Interface mutations in a nanobody designed against a PadR-like regulator

The target was a transcriptional regulator of the PadR-like family from Bacillota, and the binder was a nanobody (VHH).

Target sequence: MDAQIKKGVIDMCILHIISKQDMYGYDVMKQMGALFPEVNDSTFYVILRRLNKEKLTEVYWGKDSNGPPRKYYHITEAGKNALVEDIDNWRKLIDIVSSIGI

Starting nanobody: EVQLVESGGGVVQPGGSLRLSCAASGFKISDYSMSWVRQAPGKGPEWVSYILAFTGTTRYADSVKGRFTISRDNSKNTLYLQMNSLRPEDTALYYCAKPTDDPRDDYPSLSSQGTLVTVSS

Folding the sequences together gives this model.
């Protein structure tokens, strides 16, 4: 699969799972690795870092009581807006491709 | 260049109060979700509280909820922890922590001296 095509889909998937609840970075890696077993973990790290630099997520040190601090990813308002747009565009693309029998 | 300096710790009796400060330099504290972390003698680091950069939303560990308040003063580039109704189990070295942008950093770097809080009768 073309790396450029997977990259856009992976961004959307990461934002989606983070939008459900704040996520420890390792758990993001585990979930994404299960969905895309052919993708190296380093690809997910690069995307997580980029989403944070683009302010689509913010990171913090947090945890439930009685544990070591963990780095969590929280989706921002800008991230939610980007996710909605990405999902809409993805569904339009699926509809277009399906309309010609793919 | 990035530096965090904690202060305001001391010895207090149970039920007492302290206000910790964390003076930041080399970055704007308002740009980052800042946290307080503590480490009791012989134990690993424990998360206490955070304040989110953009919304200002605060969260607290269950053990301190209702007793501690995190806040910041962006004009002074300083993070605070108001600690009320202190208990002996709050005795610890307290650090403030800034997140890094590297996802491979799993634990905060506690490179500062911290500020010691001792709660004893």
């Amino acid at each position: 699969m073309d790396a450029q095509i997977k990259k856009g889909v992976i961004d959307m998937c990461i934002l989606h799972i983070i939008s459900k609840q704040d996520m420890y970075g390792y758990d993001v890696m585990k979930q994404m690795g299960a969905l895309f077993p052919e993708v190296n973990d380093s690809t997910f790290y690069v995307i997580l870092r980029r989403l944070n630099k683009e302010k689509l997520t913010e990171v913090y040190w947090g945890k439930d009581s009685n544990g070591p601090p963990r780095k969590y990813y929280h989706i921002t308002e800008a991230g939610k807006n980007a996710l909605v747009e990405d999902i809409d565009n993805w569904r339009k693309l699926i509809d277009i491709v399906s309309s010609i029998g793919i | 260049e990035v530096q965090l300096v904690e202060s305001g710790g001391g010895v207090v009796q149970p039920g007492g109060s302290l206000r910790l400060s964390c003076a930041a330099s080399g970055f704007k504290i308002s740009d980052y979700s800042m946290s307080w972390v503590r480490q009791a003698p012989g134990k690993g680091p424990e998360w206490v509280s955070y304040i989110l950069a953009f919304t200002g939303t605060t969260r607290y560990a269950d053990s301190v909820k209702g007793r501690f308040t995190i806040s910041r003063d962006n004009s002074k580039n300083t993070l605070y922890l108001q600690m009320n109704s202190l208990r002996p189990e709050d005795t610890a070295l307290y650090y403030c922590a800034k997140p890094t942008d590297d996802p491979r950093d799993d634990y905060p770097s506690l490179s500062s001296q911290g500020t010691l809080v001792t709660v004893s009768s």

The site comprised target strand residues Glu58 to Gly62 and Arg70 to His74, nearby loops including Pro68 and Pro69, and a helical patch of Tyr45, Leu48 and Arg49. Numbering is sequential along each chain, and residues belong to the nanobody unless assigned to the target. All structures and binding effects described here were computed, and none was measured.

1. The pair p.Asp101Asn and p.Asp102Tyr was predicted to bind more weakly than the starting design, the initial baseline. Asp101 had formed a salt bridge with target Arg49, and Asp102 a backbone hydrogen bond to target Lys71. The variant could not be placed reliably, so charge loss was only a plausible explanation.

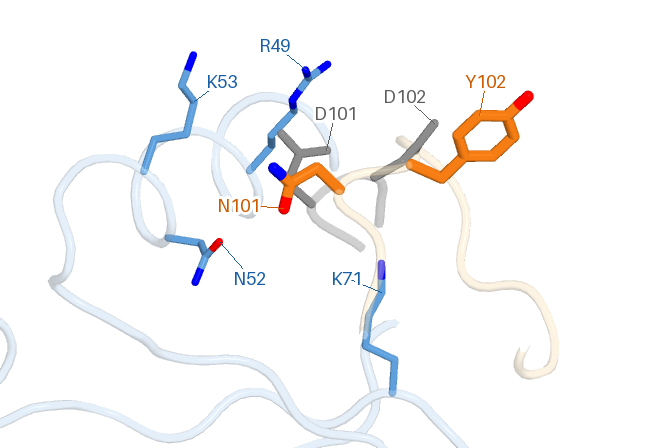
Mutations p.Asp101Asn and p.Asp102Tyr, with old side chains gray, new ones orange, and target Arg49, Asn52, Lys53 and Lys71 blue. These views use one predicted model apiece and draw its polar contacts as dashes; a bond that most other predictions lack is treated as absent in the text.

2. With p.Phe54Asn, predicted binding was essentially unchanged, and the baseline stood. Phe54 had rested against target Lys55, Glu58 and Thr76, whereas asparagine made a backbone hydrogen bond to that glutamate. The aromatic packing therefore seemed replaceable.

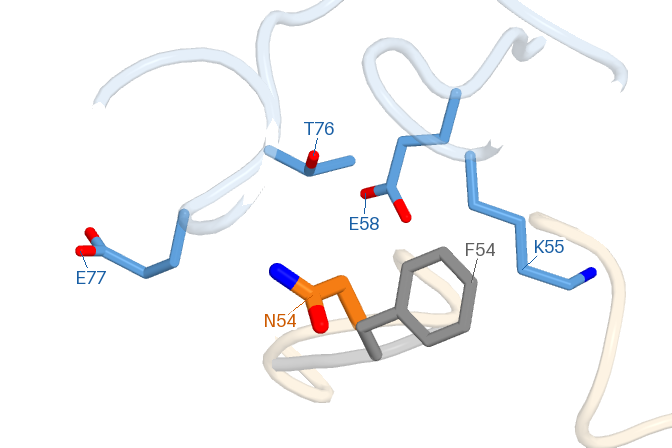
Mutation p.Phe54Asn beside target Lys55, Glu58 and Thr76.

3. On its own, p.Asp101Tyr was predicted to be deleterious. No dependable complex emerged, but a bulky, neutral ring cannot reproduce the salt bridge to target Arg49, suggesting that this helix favored an acidic partner.

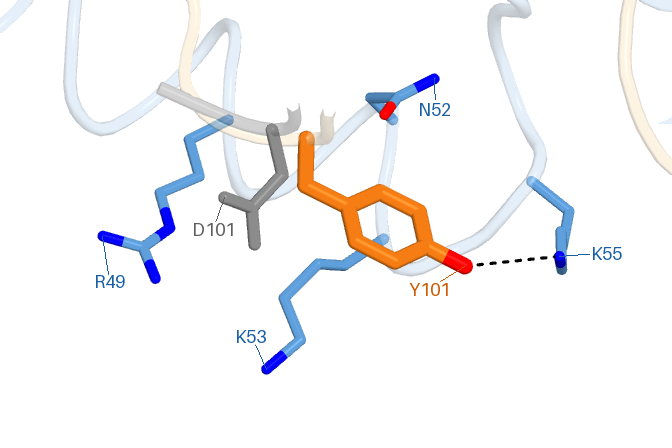
Mutation p.Asp101Tyr with target Arg49, Asn52, Lys53 and Lys55.

4. Combining p.Ser35Lys with p.Asp101Glu reduced predicted binding and left the pose uncertain. Ser35 had hydrogen-bonded to the backbone of target Trp61, where lysine may have been too long. Glutamate preserved the charge facing target Arg49 but altered its reach, so either mutation could have been responsible.

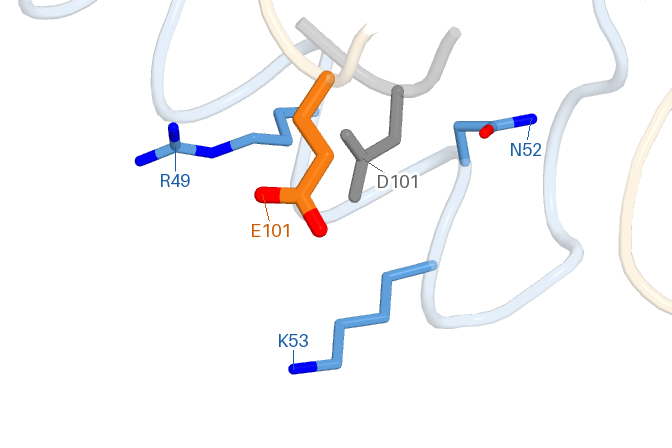
Mutation p.Asp101Glu near target Arg49, Asn52 and Lys53.

5. The mutation p.Lys98Phe was predicted to be harmful. Lys98 had made a backbone hydrogen bond to target Trp61, which phenylalanine could in principle retain. With no trustworthy model of the variant, the contacts left the loss unexplained.

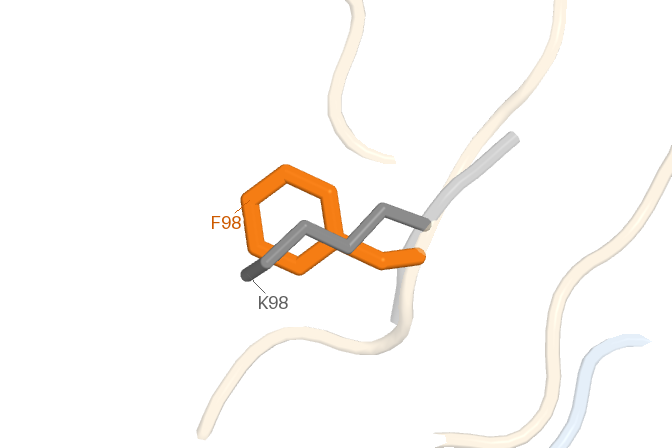
Mutation p.Lys98Phe, with no target residue near enough to draw.

6. The p.Phe54Ser variant was predicted to bind more tightly and became the baseline. Serine exchanged the ring's packing for hydrogen bonds to target Glu58 through both backbone and side chain. Since asparagine had supplied only the backbone bond, the pairing of hydroxyl and carboxylate probably made the difference.

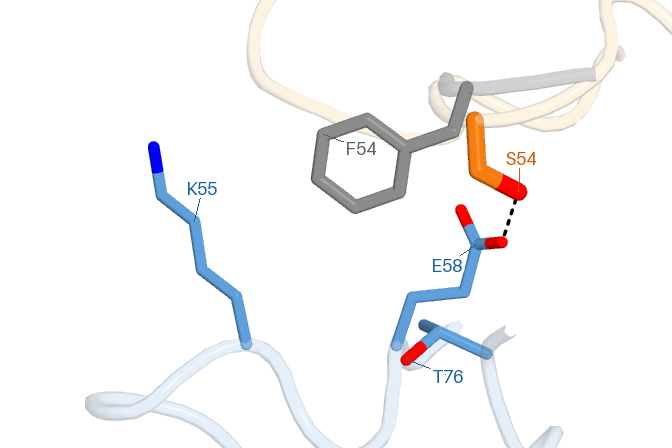
Mutation p.Phe54Ser beside target Lys55, Glu58 and Thr76.

7. Predicted binding was greatly reduced by p.Leu52His with p.Asp105Tyr, and the bound arrangement was unresolved. Leu52 had nestled against target Glu58, Tyr60 and His74, while Asp105 only grazed target Trp61 and Lys71. Disturbed hydrophobic packing was a reasonable suspect, although the added tyrosine could also have interfered.

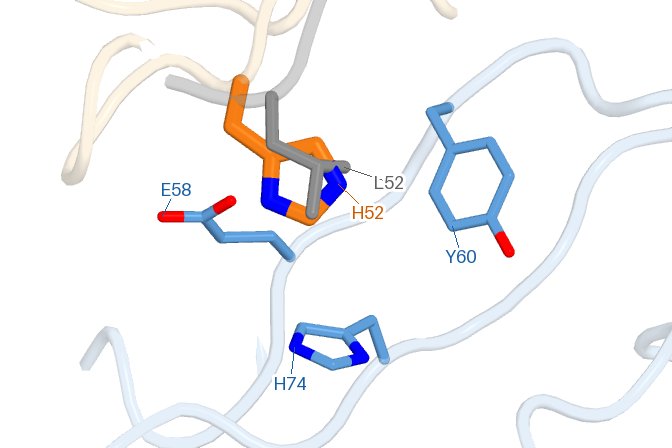
Mutation p.Leu52His among target Glu58, Tyr60 and His74.

8. The mutation p.Ser54Gly was predicted to be deleterious. Glycine kept the backbone bond to target Glu58 but lost the side-chain bond, and Leu52 no longer packed against that glutamate. This supported a role for the serine hydroxyl beyond small size alone.

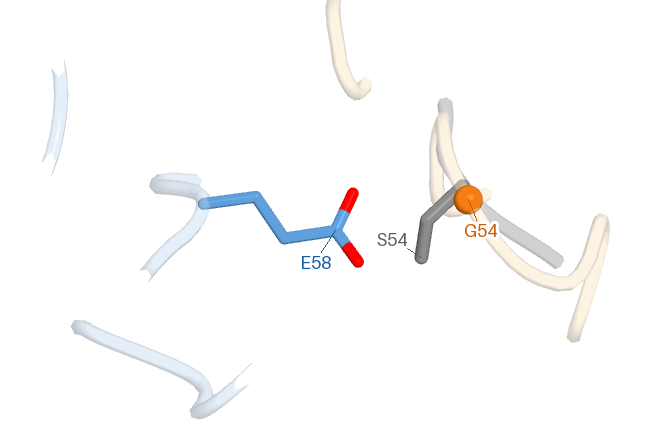
Mutation p.Ser54Gly next to target Glu58.

9. Introducing p.Asp106Leu was predicted to be neutral, and the baseline was kept. A hydrogen bond to target Tyr24 gave way to marginal contact with target Trp61 and Pro69. Elsewhere, gains and losses may have cancelled: Ser35 packed against target Trp61 and Trp47 bonded to the backbone of target Gly67, but Tyr107 left target Pro68 and Arg104 approached the like charge of target Arg49.

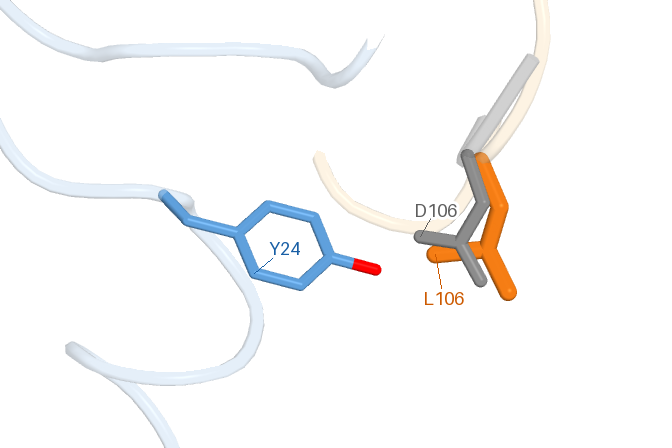
Mutation p.Asp106Leu near target Tyr24.

10. Together, p.Thr100Ser and p.Pro108Leu improved predicted binding, and both entered the baseline. Serine preserved threonine's hydrogen bonds to target Lys71, and leucine, like proline, lay against target Trp61 and Pro69. Target Lys71 also gained packing from Pro99 and a backbone hydrogen bond from Asp105. Replacing a rigid proline may have let the loop settle, but neither mutation was tested alone.

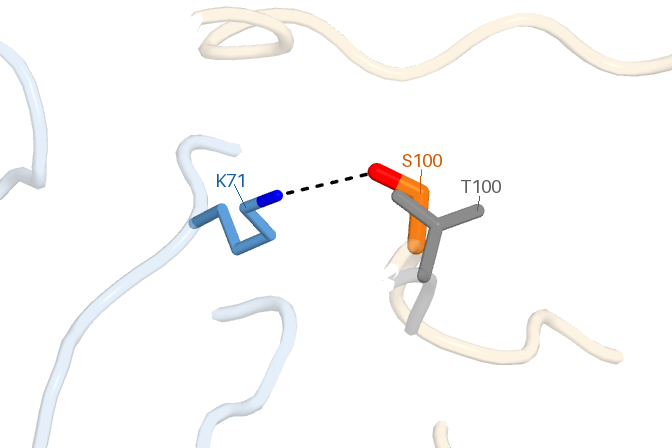
Mutation p.Thr100Ser beside target Lys71.

11. A variant carrying p.Ser54Asn and p.Arg104Trp was predicted to bind more weakly. Asparagine touched target Thr76 but gave up the side-chain bond to target Glu58, while tryptophan kept arginine's contact with target Tyr45 and added target Ser42. Target Lys71 lost the Pro99 packing and the Ser100 side-chain bond. The added packing apparently failed to repay these losses.

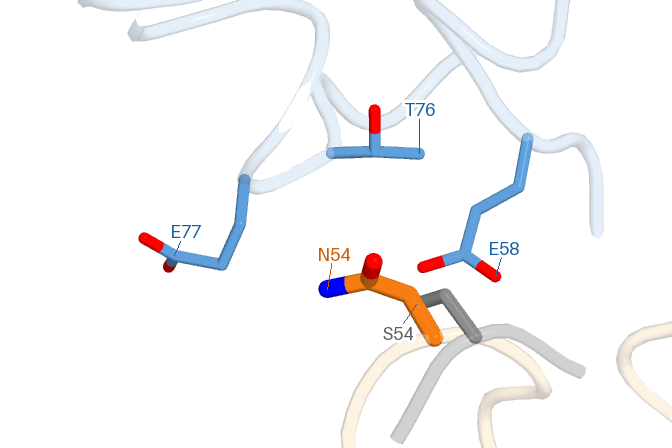
Mutation p.Ser54Asn with target Glu58, Thr76 and Glu77.

12. The combination of p.Asp102Ser and p.Arg104Ser was predicted to be harmful. Position 102 kept its backbone bond to target Lys71, which gained a backbone bond from Asp106 and lost contact with Pro99. Ser104 scarcely reached target Tyr45, against which arginine had lain. That lost packing was a possible cause, as was the missing charge at 102.

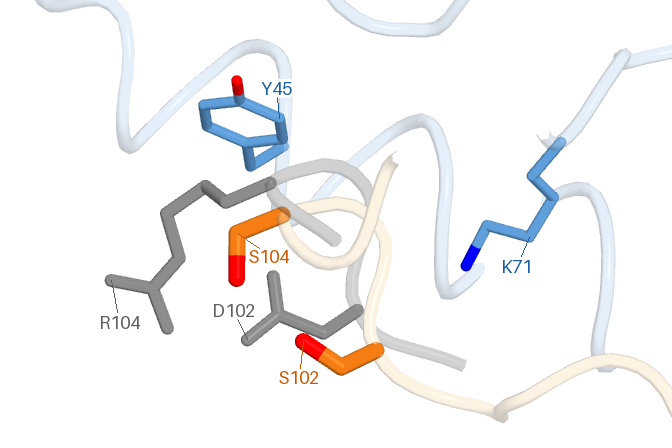
Mutations p.Asp102Ser and p.Arg104Ser with target Tyr45 and Lys71.

13. Predicted binding was about the same with p.Asp102Glu and p.Asp105Lys, and neither was retained. Both positions kept their backbone bonds to target Lys71, and the longer glutamate formed a salt bridge with target Arg49. Any benefit may have been offset as target Lys71 lost the Pro99 packing and the Ser100 side-chain bond.

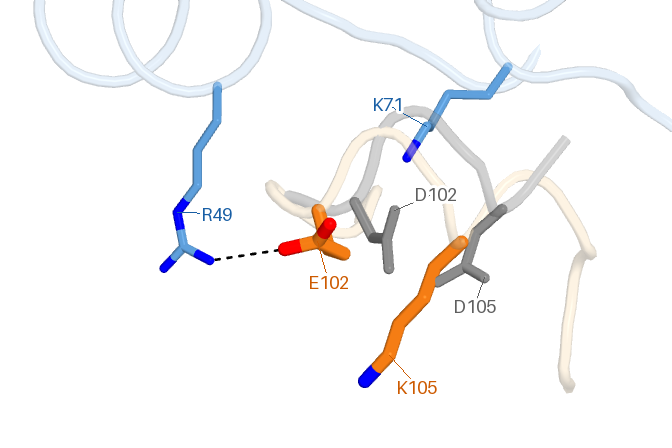
Mutations p.Asp102Glu and p.Asp105Lys with target Arg49 and Lys71.

14. Pairing p.Ser35Phe with p.Arg104Val was predicted to be strongly deleterious, and no reliable pose was obtained. Phenylalanine lacks the hydroxyl that bonded to the backbone of target Trp61, and valine may have been too short to cover target Tyr45. Their contributions could not be separated.

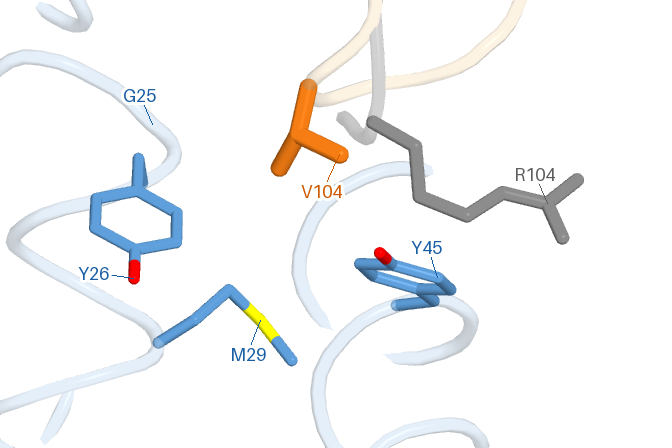
Mutation p.Arg104Val near target Tyr26, Met29 and Tyr45.

15. With p.Ser33Lys and p.Leu52Gln, the nanobody was predicted to bind far more weakly. Ser33 had hydrogen-bonded to target Glu58 and, with Leu52, packed against target Tyr60. The variant's placement was uncertain, but a long cation and a polar amide probably fitted this patch poorly.

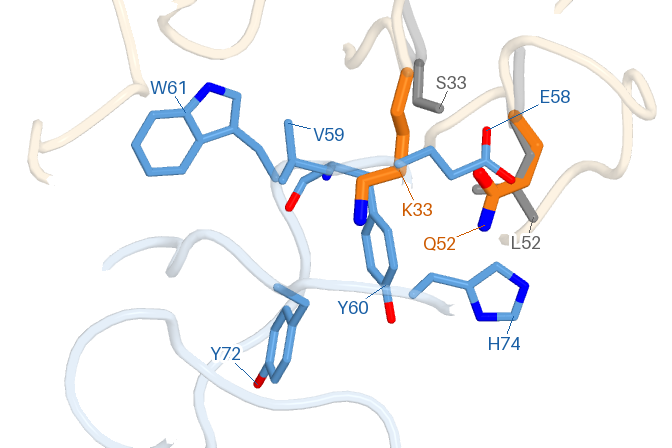
Mutations p.Ser33Lys and p.Leu52Gln, laid onto the earlier design's pose, with target Glu58, Tyr60 and His74.

16. The reversion p.Ser100Thr together with p.Asp106Glu was predicted to be beneficial and became the baseline. Threonine maintained the bonds to target Lys71. Glu106 kept the salt bridge that Asp106 by then made with target Arg70 and added a backbone bond to target Lys71. Although Pro99 lost contact with that lysine, Tyr107 regained target Pro68 and Leu108 bonded to the backbone of target Pro69. Fuller main-chain pairing plausibly explained the gain.

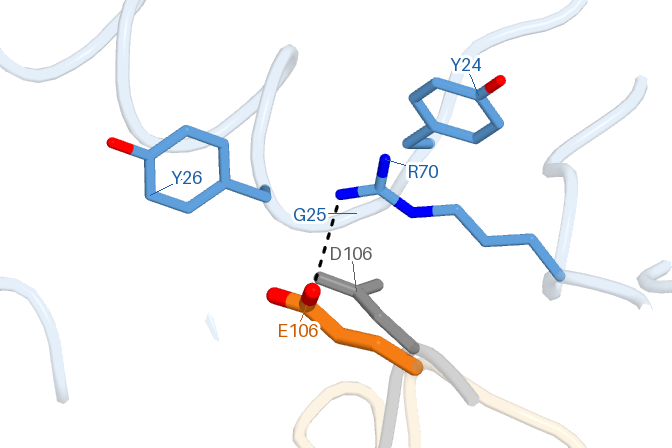
Mutation p.Asp106Glu near target Tyr24, Tyr26 and Arg70.

17. The mutations p.Ser33Val and p.Pro103Gly sharply reduced predicted binding, leaving no convincing complex. Valine could not provide serine's hydrogen bond to target Glu58. Glycine removed the ring that had sat against target Tyr45, Leu48 and Arg49, and probably loosened the loop. Either change might have dominated.

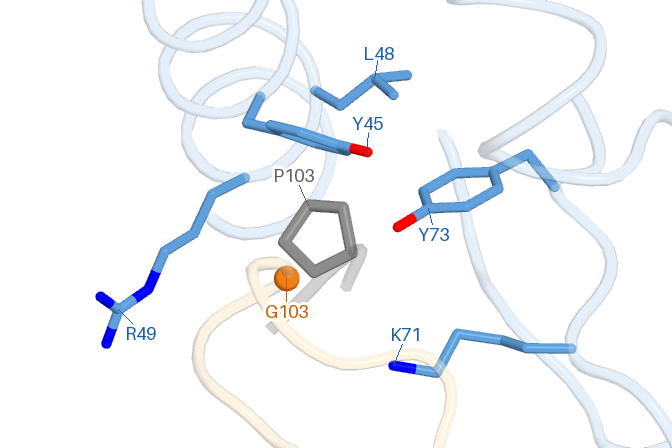
Mutation p.Pro103Gly, laid onto the earlier design's pose, with target Tyr45, Leu48 and Arg49.

18. The mutation p.Asp105Ile was predicted to be harmless but was not adopted. In this baseline Asp105 only brushed target Trp61 and Lys71, whereas isoleucine made a backbone bond to the latter. Glu106 gained packing and a hydrogen bond with target Tyr26, while Thr100 lost its side-chain bond to target Lys71, apparently an even exchange.

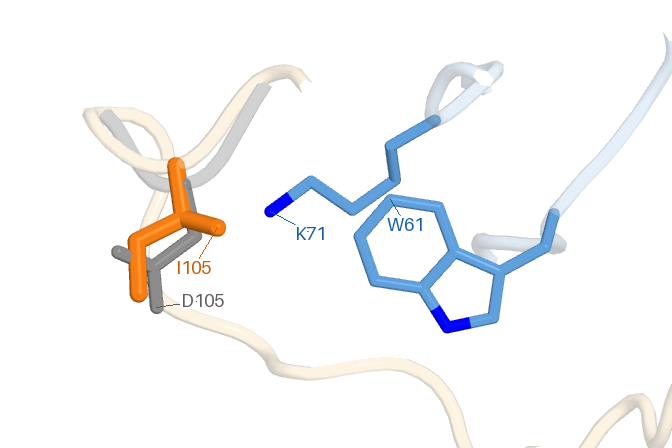
Mutation p.Asp105Ile beside target Trp61 and Lys71.

Variant 16 was the best design overall. It differed from the start by p.Phe54Ser, p.Asp106Glu and p.Pro108Leu, and was predicted to bind far more tightly, through a confidently modelled interface.

Final nanobody: EVQLVESGGGVVQPGGSLRLSCAASGFKISDYSMSWVRQAPGKGPEWVSYILASTGTTRYADSVKGRFTISRDNSKNTLYLQMNSLRPEDTALYYCAKPTDDPRDEYLSLSSQGTLVTVSS

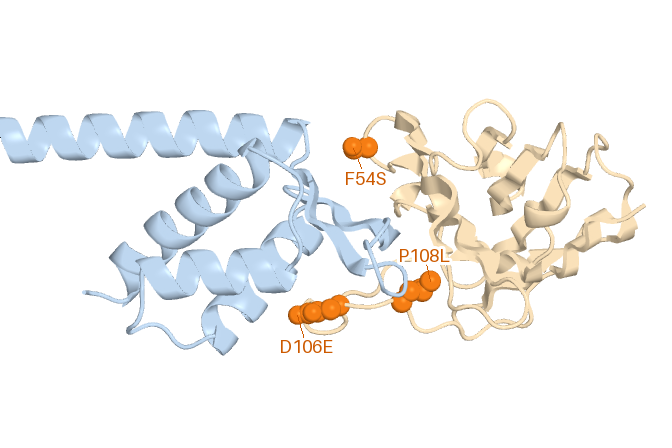
The final complex, with the target pale blue, the nanobody pale orange and side chains that differ from the start as orange spheres.

The predictions favored small hydroxyl side chains at 33 and 54 for target Glu58, serine at 35 for the backbone of target Trp61, and leucine at 52 against target Tyr60. At the target helix, they favored Asp101 opposite target Arg49, with Pro103 and Arg104 covering target Tyr45. Along target Pro69 to Lys71, the preferred loop combined main-chain hydrogen bonds with a hydroxyl at 100, glutamate at 106 and leucine at 108, while 105 tolerated varied chemistry. Changes to avoid included glycine at 54, aromatic residues at 98 or 101 and, on the less direct evidence of paired mutations, larger side chains at 33 or 35, polar ones at 52 and shorter ones at 103 or 104.